# Fitting a nanobody to the Vibrio Rho-binding antiterminator

How can a binder cover a greasy patch that has charges at its edge? On the Rho-binding antiterminator from Vibrio, one helix displays leucine and aromatic side chains beside acidic ones. Burying the first kind is generally favorable, while burying the second costs them their bonds to water.

Target sequence: MVTCSQYDYIELACLFHLPVKLTLKNGLTYSGTAMDTLRNEHQQECIVLKNEQSEHLIETNALLMMEALSSHPHFTLIKFD

Starting nanobody: QVQLQESGGGLVQAGGSLRLSCAASGTSGIILFMGWYRQAPGKERELVAGILSSGGTLYADSVKGRFTISRDNAKNTVYLQMNSLKPEDTAVYYCAVAASRDDSRRDPSLYWGQGTQVTVSS

Modelled complex:
Amino acid sequence: MVTCSQYDYIELACLFHLPVKLTLKNGLTYSGTAMDTLRNEHQQECIVLKNEQSEHLIETNALLMMEALSSHPHFTLIKFD
Amino acid sequence: QVQLQESGGGLVQAGGSLRLSCAASGTSGIILFMGWYRQAPGKERELVAGILSSGGTLYADSVKGRFTISRDNAKNTVYLQMNSLKPEDTAVYYCAVAASRDDSRRDPSLYWGQGTQVTVSS
């Protein structure tokens, strides 16, 4: 099966702990540091996004886009299907 | 200490091809990412292509369909096949490797090669 390269950018962001803004399909946004991926209690792949005092588990299938919040060479904007 | 040896750059005419290689040595840990970045004069360094330990590949939109990244795990070597080269591809190309220090996948260090010049004449 061909791996979807847009979702591989989530792995890259977590690898380097990149600061990102995530926009969800329902219009909500979250900003923070990409920390890791894990499966929630429903076995759905999630990104762990950490900011000052909170962590958010956001299902990757709910993502619309991910924007870079720092100047780094890896990406500026990733759109998900 | 991780050492990176890049090769394969040079001068080529538009429409031509080049293949870059980068061999990583000195790692005692897990290589989590190998990739190629480029920097043209007056521009910021940008990711061109990468390959993750999961096998996932990443490409900048500007090179999709023209460039192919591959990896030889036995040699810890990453390759970038660059086809249909354009003058806009002219840049210094840098190999980059993210490796953990030991058998841990935590807090990888990012290592950079010294760069190899790629020049595409029109």
């Amino acid at each position: 099966m061909v791996t979807c390269s847009q979702y591989d950018y989530i792995e890259l962001a977590c690898l380097f702990h990149l600061p990102v803004k995530l926009t969800l399909k329902n219009g909500l946004t979250y900003s923070g540091t990409a920390m890791d991926t894990l499966r929630n209690e429903h076995q759905q792949e999630c990104i762990v996004l950490k900011n000052e005092q909170s962590e958010h588990l956001i299902e990757t299938n709910a993502l619309l886009m991910m924007e870079a919040l720092s100047s780094h060479p890896h990406f500026t904007l990733i759109k998900f299907d | 200490q991780v050492q990176l040896q890049e090769s394969g750059g040079g001068l080529v005419q538009a429409g031509g091809s080049l293949r870059l290689s980068c061999a990583a040595s000195g790692t005692s840990g897990i290589i989590l990412f190998m990739g190629w970045y480029r920097q043209a004069p007056g521009k910021e360094r940008e990711l061109v292509a990468g390959i993750l330990s999961s096998g996932g590949t990443l490409y900048a939109d500007s090179v999709k369909g023209r460039f192919t990244i591959s990896r030889d795990n036995a040699k810890n070597t990453v390759y970038l096949q660059m086809n249909s080269l354009k003058p806009e591809d002219t840049a210094v190309y840098y190999c980059a490797v993210a490796a953990s220090r030991d058998d841990s996948r935590r807090d990888p260090s990012l290592y950079w090669g010294q760069g190899t010049q790629v020049t595409v004449s029109s």

Numbering runs sequentially along each chain, not by an antibody scheme. All structures and outcomes here are computed predictions, with no laboratory measurement behind them. Each design mutates the baseline, the best nanobody so far, and is compared with it.

## 1. P108D

Binder Pro108, in CDR3, rests against target Leu15. What does an aspartate do there?

Result: Predicted affinity falls. The model finds no reliable pose, but a charge beside leucine is plausibly costly.

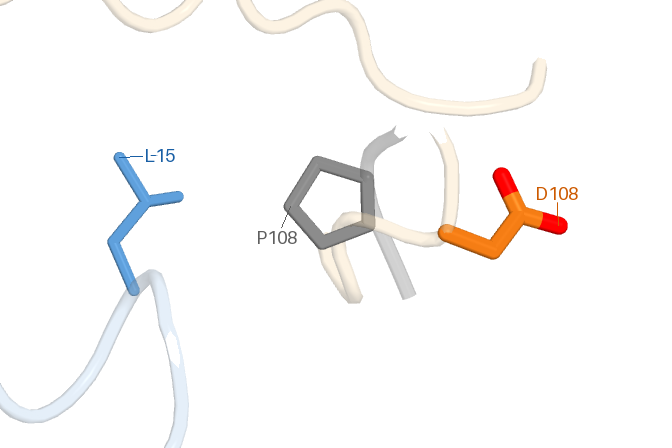
P108D beside target Leu15, with the old side chain gray, the new one orange and target residues blue. The close-ups each come from a single predicted structure, whose polar contacts are dashed; a bond that most other predictions lack is treated as absent in the text.

## 2. L52F + R105L

Binder Leu52, in CDR2, packs against target Asp8 and Glu11, while Arg105, in CDR3, has no stable contact. How do two hydrophobic replacements fare?

Result: The predicted loss is large. The binding position becomes uncertain, and neither mutation can be singled out.

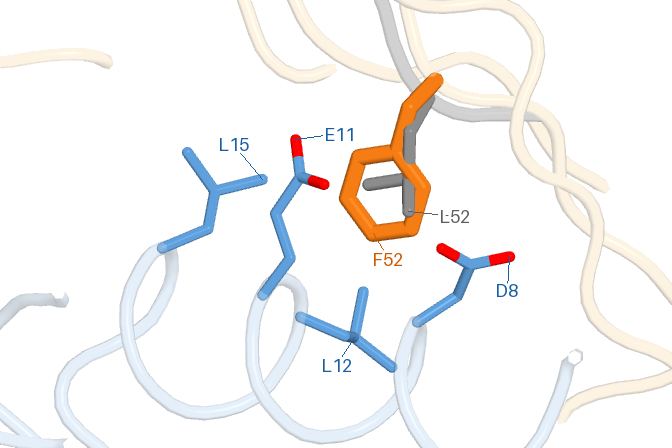
L52F with target Asp8, Glu11, Leu12 and Leu15.

## 3. L52F + T57I + R105L

Binder Thr57, in CDR2, grazes target Ser5 and Asp8. What happens when isoleucine here joins the previous pair?

Result: This design is predicted to bind more weakly than the baseline. Ile57 may soften the previous loss, though neither design yields a trustworthy pose.

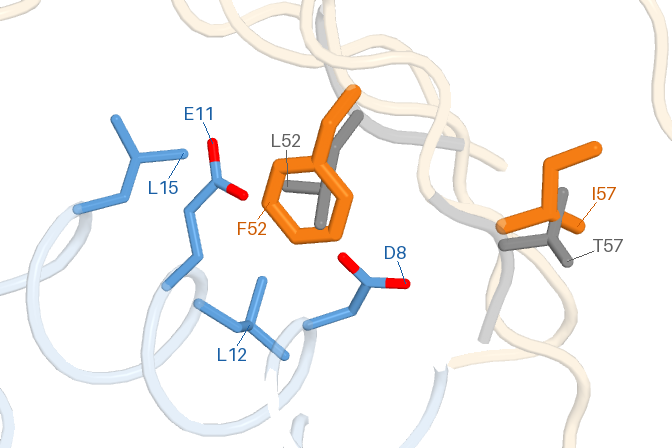
L52F + T57I with target Asp8, Glu11, Leu12 and Leu15.

## 4. S28N + L52F + P108A

Binder Ser28, in CDR1, has no lasting contact; Leu52 meets target Asp8 and Glu11, and Pro108 meets Leu15. What comes of changing a position in every loop?

Result: The predicted effect is strongly negative. No dependable structure emerges, so the cause stays open.

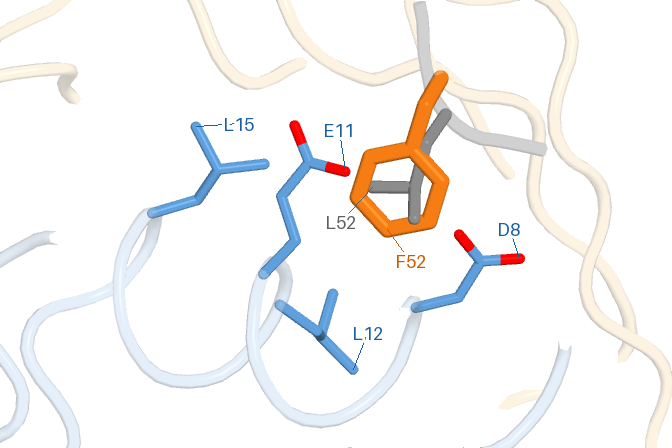
L52F near target Asp8, Glu11, Leu12 and Leu15.

## 5. S54E

Binder Ser54, in CDR2, hydrogen-bonds to target Glu11. Can glutamate take its place?

Result: The mutation is predicted to diminish binding. The pose is unresolved, but replacing a hydrogen-bond donor with a negative charge probably repels Glu11.

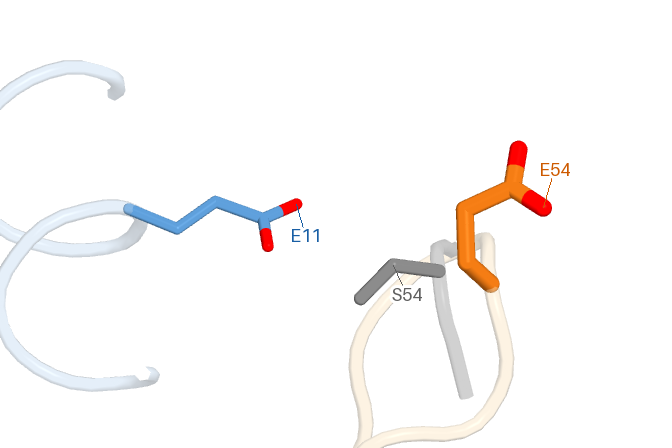
S54E beside target Glu11.

## 6. F33E + P108L

Binder Phe33, in CDR1, lies on target Leu12, and Pro108 on Leu15. How does the helix receive a glutamate and a leucine?

Result: Predicted affinity falls sharply, with no settled pose. A charge on the hydrophobic patch is a likely culprit, though Leu108 may contribute.

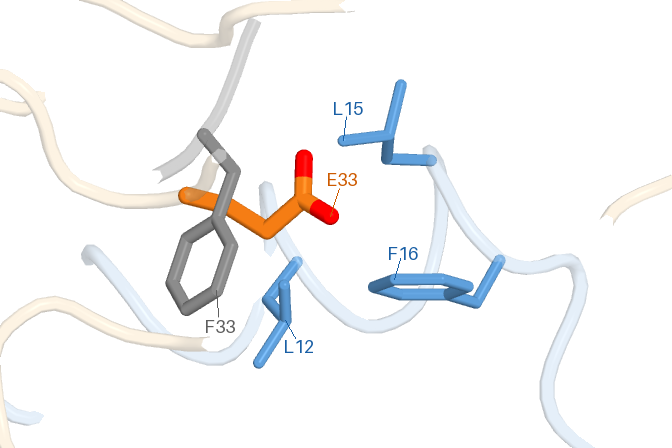
F33E with target Leu12, Leu15 and Phe16.

## 7. R105L + P108A + S109K

Binder Arg105 and Ser109 lack steady partners, while Pro108 contacts target Leu15. What does reworking this stretch of CDR3 do?

Result: There is a predicted gain, and this design becomes the baseline. Leu105 nestles among target Glu11, Cys14, Leu15, Asp36 and Thr37. Ala108 only brushes Leu15, and Lys109 finds no stable partner.

Binder Arg106 adds backbone hydrogen bonds to target His17 and Met35, and Phe33 reaches Phe16, although the Ser54 bond to Glu11 and the Ala98 contact with Phe16 disappear. The loop seems to settle between the target's helix and strand, but the mutations share the credit.

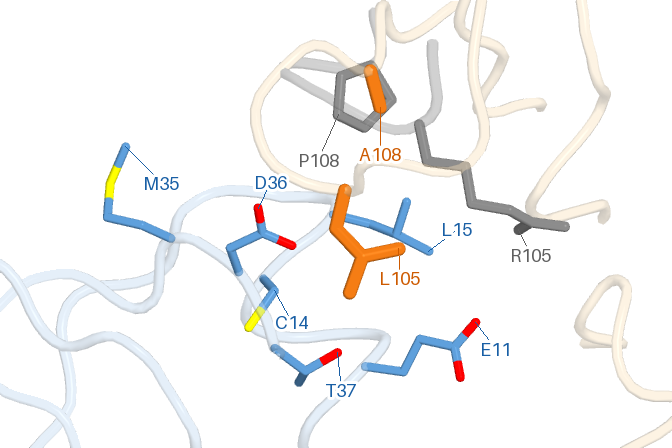
R105L + P108A with target Glu11, Cys14, Leu15, Met35, Asp36 and Thr37.

## 8. F33Y

Binder Phe33 now covers target Leu12, Leu15 and Phe16. Does a hydroxyl on the ring matter?

Result: The design is predicted to bind more tightly, so Tyr33 enters the baseline. It touches the same residues, and the contacts do not explain the gain.

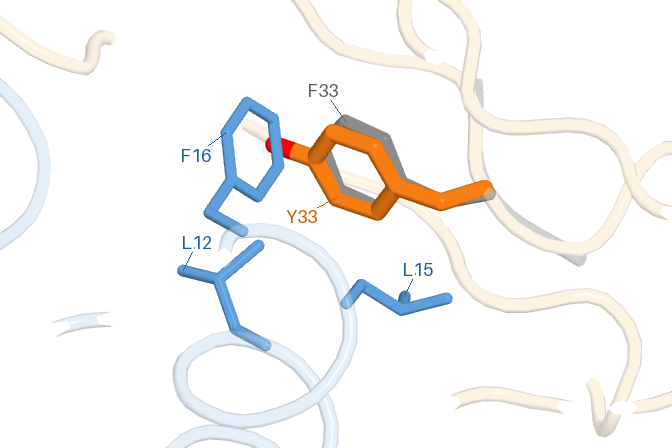
F33Y against target Leu12, Leu15 and Phe16.

## 9. L52F

Binder Leu52 still lies against target Asp8 and Glu11. What does phenylalanine do alone on this baseline?

Result: Predicted binding is essentially unchanged, and Leu52 stays. The ring keeps those partners and adds target Leu12 and Leu15, while binder Leu58 loses Leu12. The packing may simply be redistributed.

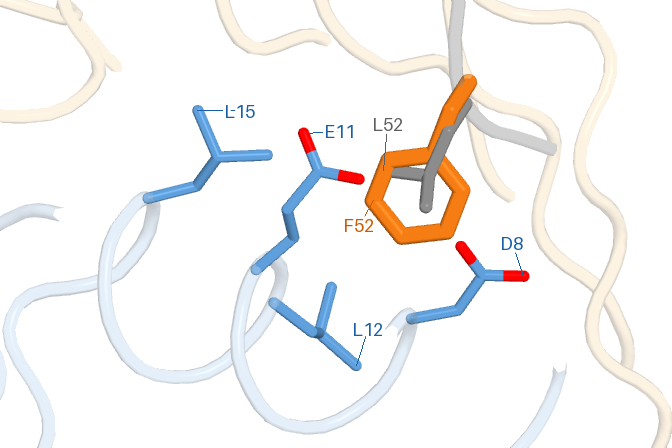
L52F among target Asp8, Glu11, Leu12 and Leu15.

## 10. G56D + Y59W

In CDR2, binder Gly56 skims target Asp8, and Tyr59 skims Tyr9. How do larger side chains fare at these margins?

Result: A large predicted loss follows. Asp56 hydrogen-bonds to target Tyr9, but Trp59 makes no consistent contact. Binder Leu58 leaves Asp8 and Leu12, and Leu105 leaves Thr37. The new bond apparently cannot repay the disturbed packing, whichever mutation causes it.

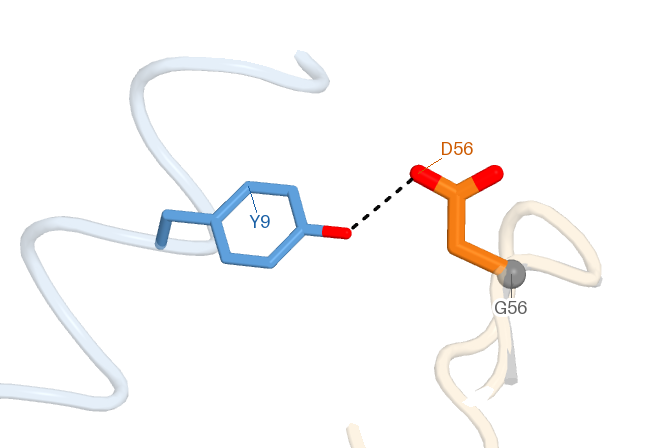
G56D beside target Tyr9.

## 11. L58F

Binder Leu58, in CDR2, sits on target Asp8, Tyr9 and Leu12. Does an aromatic ring suit this spot?

Result: The design is predicted to bind far more weakly. Phe58 keeps Leu12 but trades Asp8 and Tyr9 for target His74. Binder Leu47 gains packing on Pro73 and Ser54 bonds to Asp8, yet framework Tyr37 loses packing on Pro73 and His74, and Arg45 on Pro73. The bulkier ring seems to shift the whole nanobody.

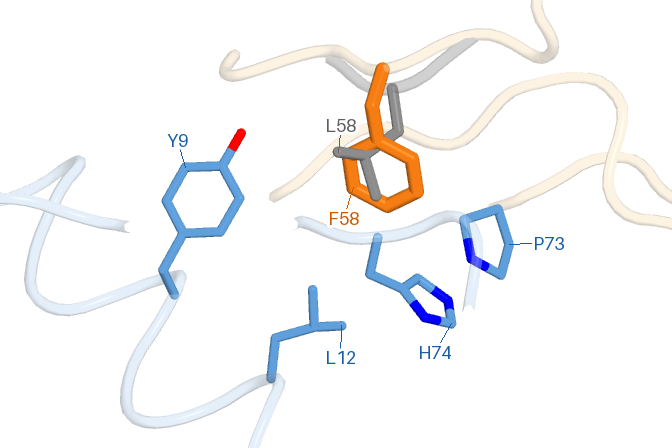
L58F with target Tyr9, Leu12, Pro73 and His74.

## 12. L32N + L58K

Binder Leu32, in CDR1, touches target Leu15, and Leu58 spans Asp8, Tyr9 and Leu12. Can polar side chains fill these roles?

Result: The predicted effect is strongly negative, and the model cannot place the binder with confidence. Lost hydrophobic cover at either position could be responsible.

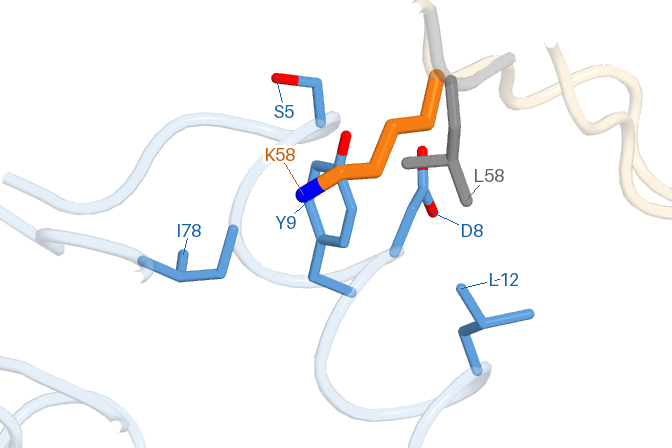
L58K with target Ser5, Asp8, Tyr9, Leu12 and Ile78.

## 13. L32H

What if only binder Leu32, which leans on target Leu15, changes, this time to histidine?

Result: Predicted affinity holds about level, and Leu32 remains. His32 still packs on Leu15. Binder Ser54 and Thr57 gain hydrogen bonds to target Asp8 and Val2, respectively, while Tyr33 loses Leu15, and Arg45 and Leu47 lose interactions with Pro73. These changes may cancel.

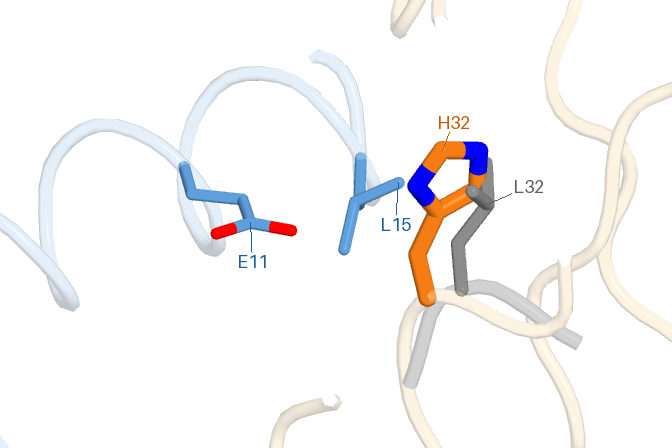
L32H near target Glu11 and Leu15.

## 14. L52H + L105W

Binder Leu52 contacts target Asp8 and Glu11, and Leu105 occupies the niche by Cys14 and Leu15. How do rings at both positions fare?

Result: The pair is predicted to diminish binding greatly, leaving no convincing pose. Tryptophan may overfill the niche, or histidine may be too polar.

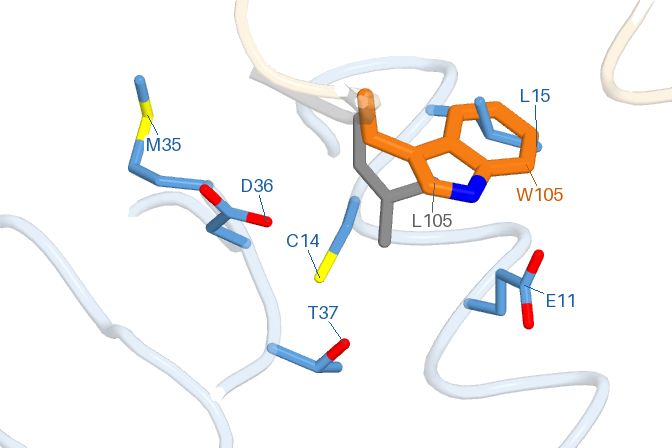
L105W with target Glu11, Cys14, Leu15, Met35, Asp36 and Thr37.

## 15. Y33L + L105A + R106S

Binder Tyr33 covers target Leu12, Leu15 and Phe16, and Leu105 fills its niche. Arg106 bonds to His17 through backbone, packs on Met35 and Asp36, and forms salt bridges with Asp36 and Glu55. What follows when all three shrink?

Result: Predicted affinity drops steeply, and the pose is uncertain. Reduced packing and lost charge pairing could both contribute.

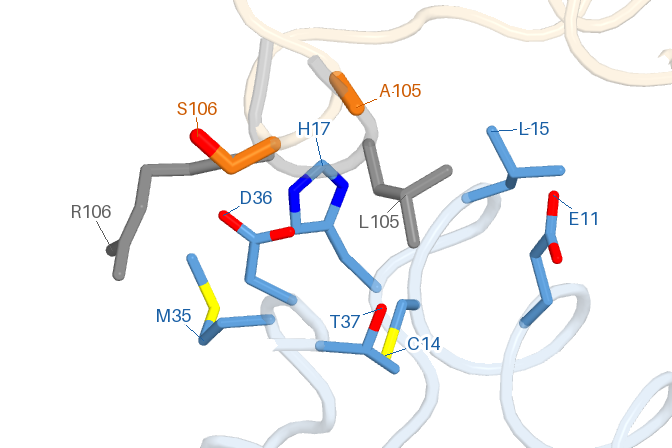
L105A + R106S with target Glu11, Cys14, Leu15, His17, Met35, Asp36 and Thr37.

## 16. T57I + L110P

Binder Thr57 lightly touches target Ser5 and Asp8, while Leu110, in CDR3, packs on Phe16. What do isoleucine and proline bring?

Result: The predicted gain is large, and both join the baseline. Ile57 merely grazes Asp8, and Pro110 keeps Phe16. Binder Ala98 now packs on Phe16, Ala108 on Leu15 and Trp112 on Pro73, though Leu58 loses Leu12. Proline may hold CDR3 in a snugger shape, but Ile57 could matter too.

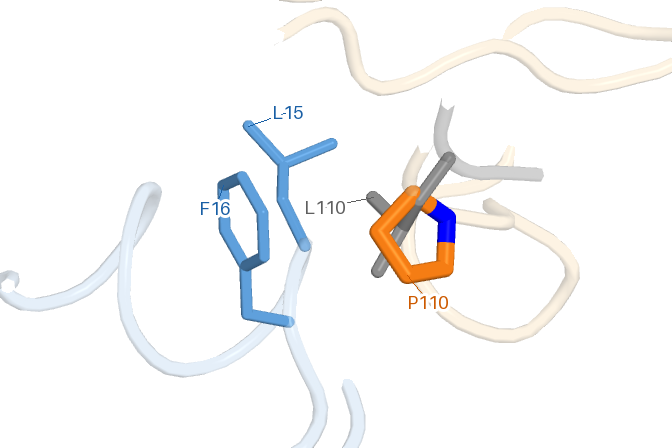
L110P with target Leu15 and Phe16.

## 17. L105R + R106K

Binder Leu105 sits in its niche, and Arg106 pairs with target Asp36 and Glu55. How do two adjacent positive charges fare near these acids?

Result: The predicted effect is negative. Arg105 retains most of the packing, forms salt bridges with target Glu11 and Asp36, and hydrogen-bonds to His17 and Thr37. Lys106 keeps the backbone bonds and Met35 packing but loses Asp36 and Glu55. The new bridges may not offset the lost ones or the cost of burying a charge.

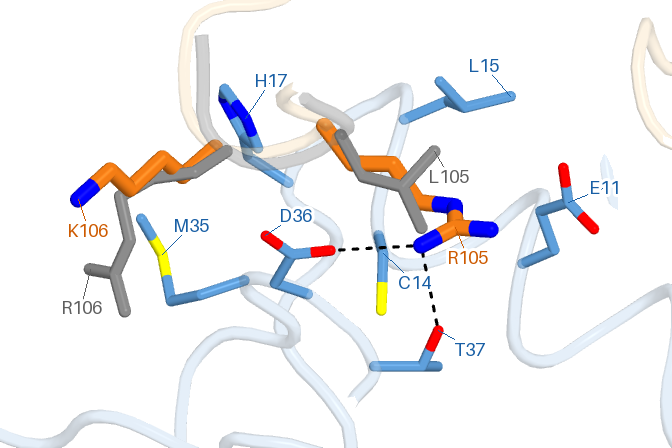
L105R + R106K with target Glu11, Cys14, Leu15, His17, Met35, Asp36 and Thr37.

## 18. L52N

Binder Leu52 packs against target Asp8 and Glu11. Does polar asparagine suit these acidic neighbors?

Result: The mutation is predicted to weaken binding severely, with no reliable pose. Since phenylalanine is tolerated in design 9, this position probably needs nonpolar bulk.

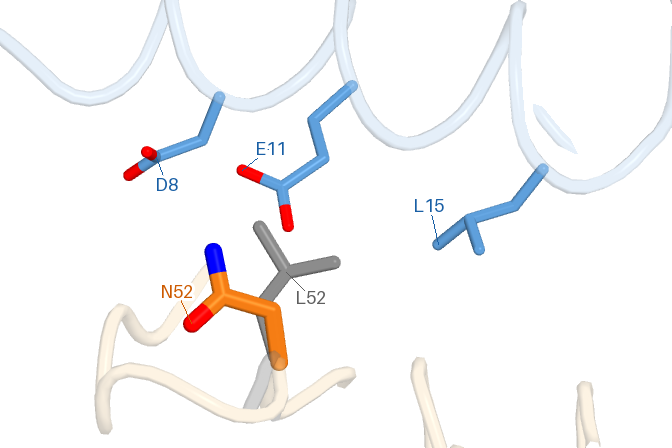
L52N with target Asp8, Glu11 and Leu15.

## What this target wants

Design 16 is the best overall, carrying F33Y + T57I + R105L + P108A + S109K + L110P. Its modelled interface is confident, and it is predicted to bind far more tightly than the start.

Final nanobody: QVQLQESGGGLVQAGGSLRLSCAASGTSGIILYMGWYRQAPGKERELVAGILSSGGILYADSVKGRFTISRDNAKNTVYLQMNSLKPEDTAVYYCAVAASRDDSLRDAKPYWGQGTQVTVSS

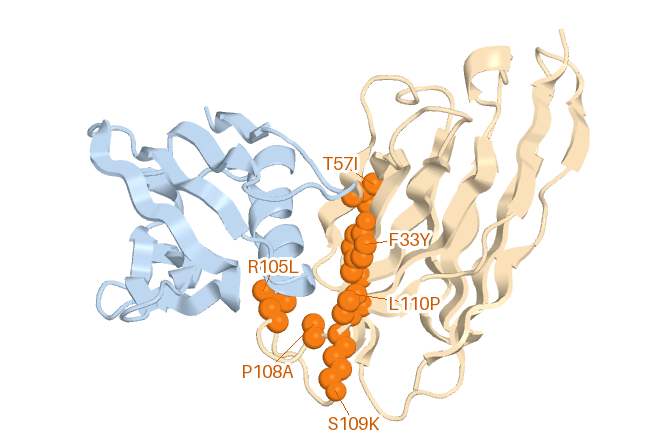
The final complex, with the target pale blue, the binder pale orange and side chains that differ from the start as orange spheres.

The predictions favor largely nonpolar cover for target Leu12, Leu15 and Phe16. Binder Tyr33 spans this patch, supported by Leu32 (or histidine), Ala98, Ala108 and Pro110. Along the helix's acidic side, they favor leucine or phenylalanine at binder position 52, leucine at 58, and Ser54 bonding to Glu11.

Toward the target's strand, the favored pairing is binder Leu105 in the niche by Cys14, with Arg106 reaching Asp36 and Glu55. Framework Tyr37, Arg45, Leu47 and Trp112 hold the target loop at Pro73 and His74.

The predictions argue against acids at binder positions 54 and 108, asparagine at 52 and phenylalanine at 58. Less certainly, since other mutations accompany them, they also disfavor acids at 33 and 56, lysine at 58, and replacing Leu105 or Arg106.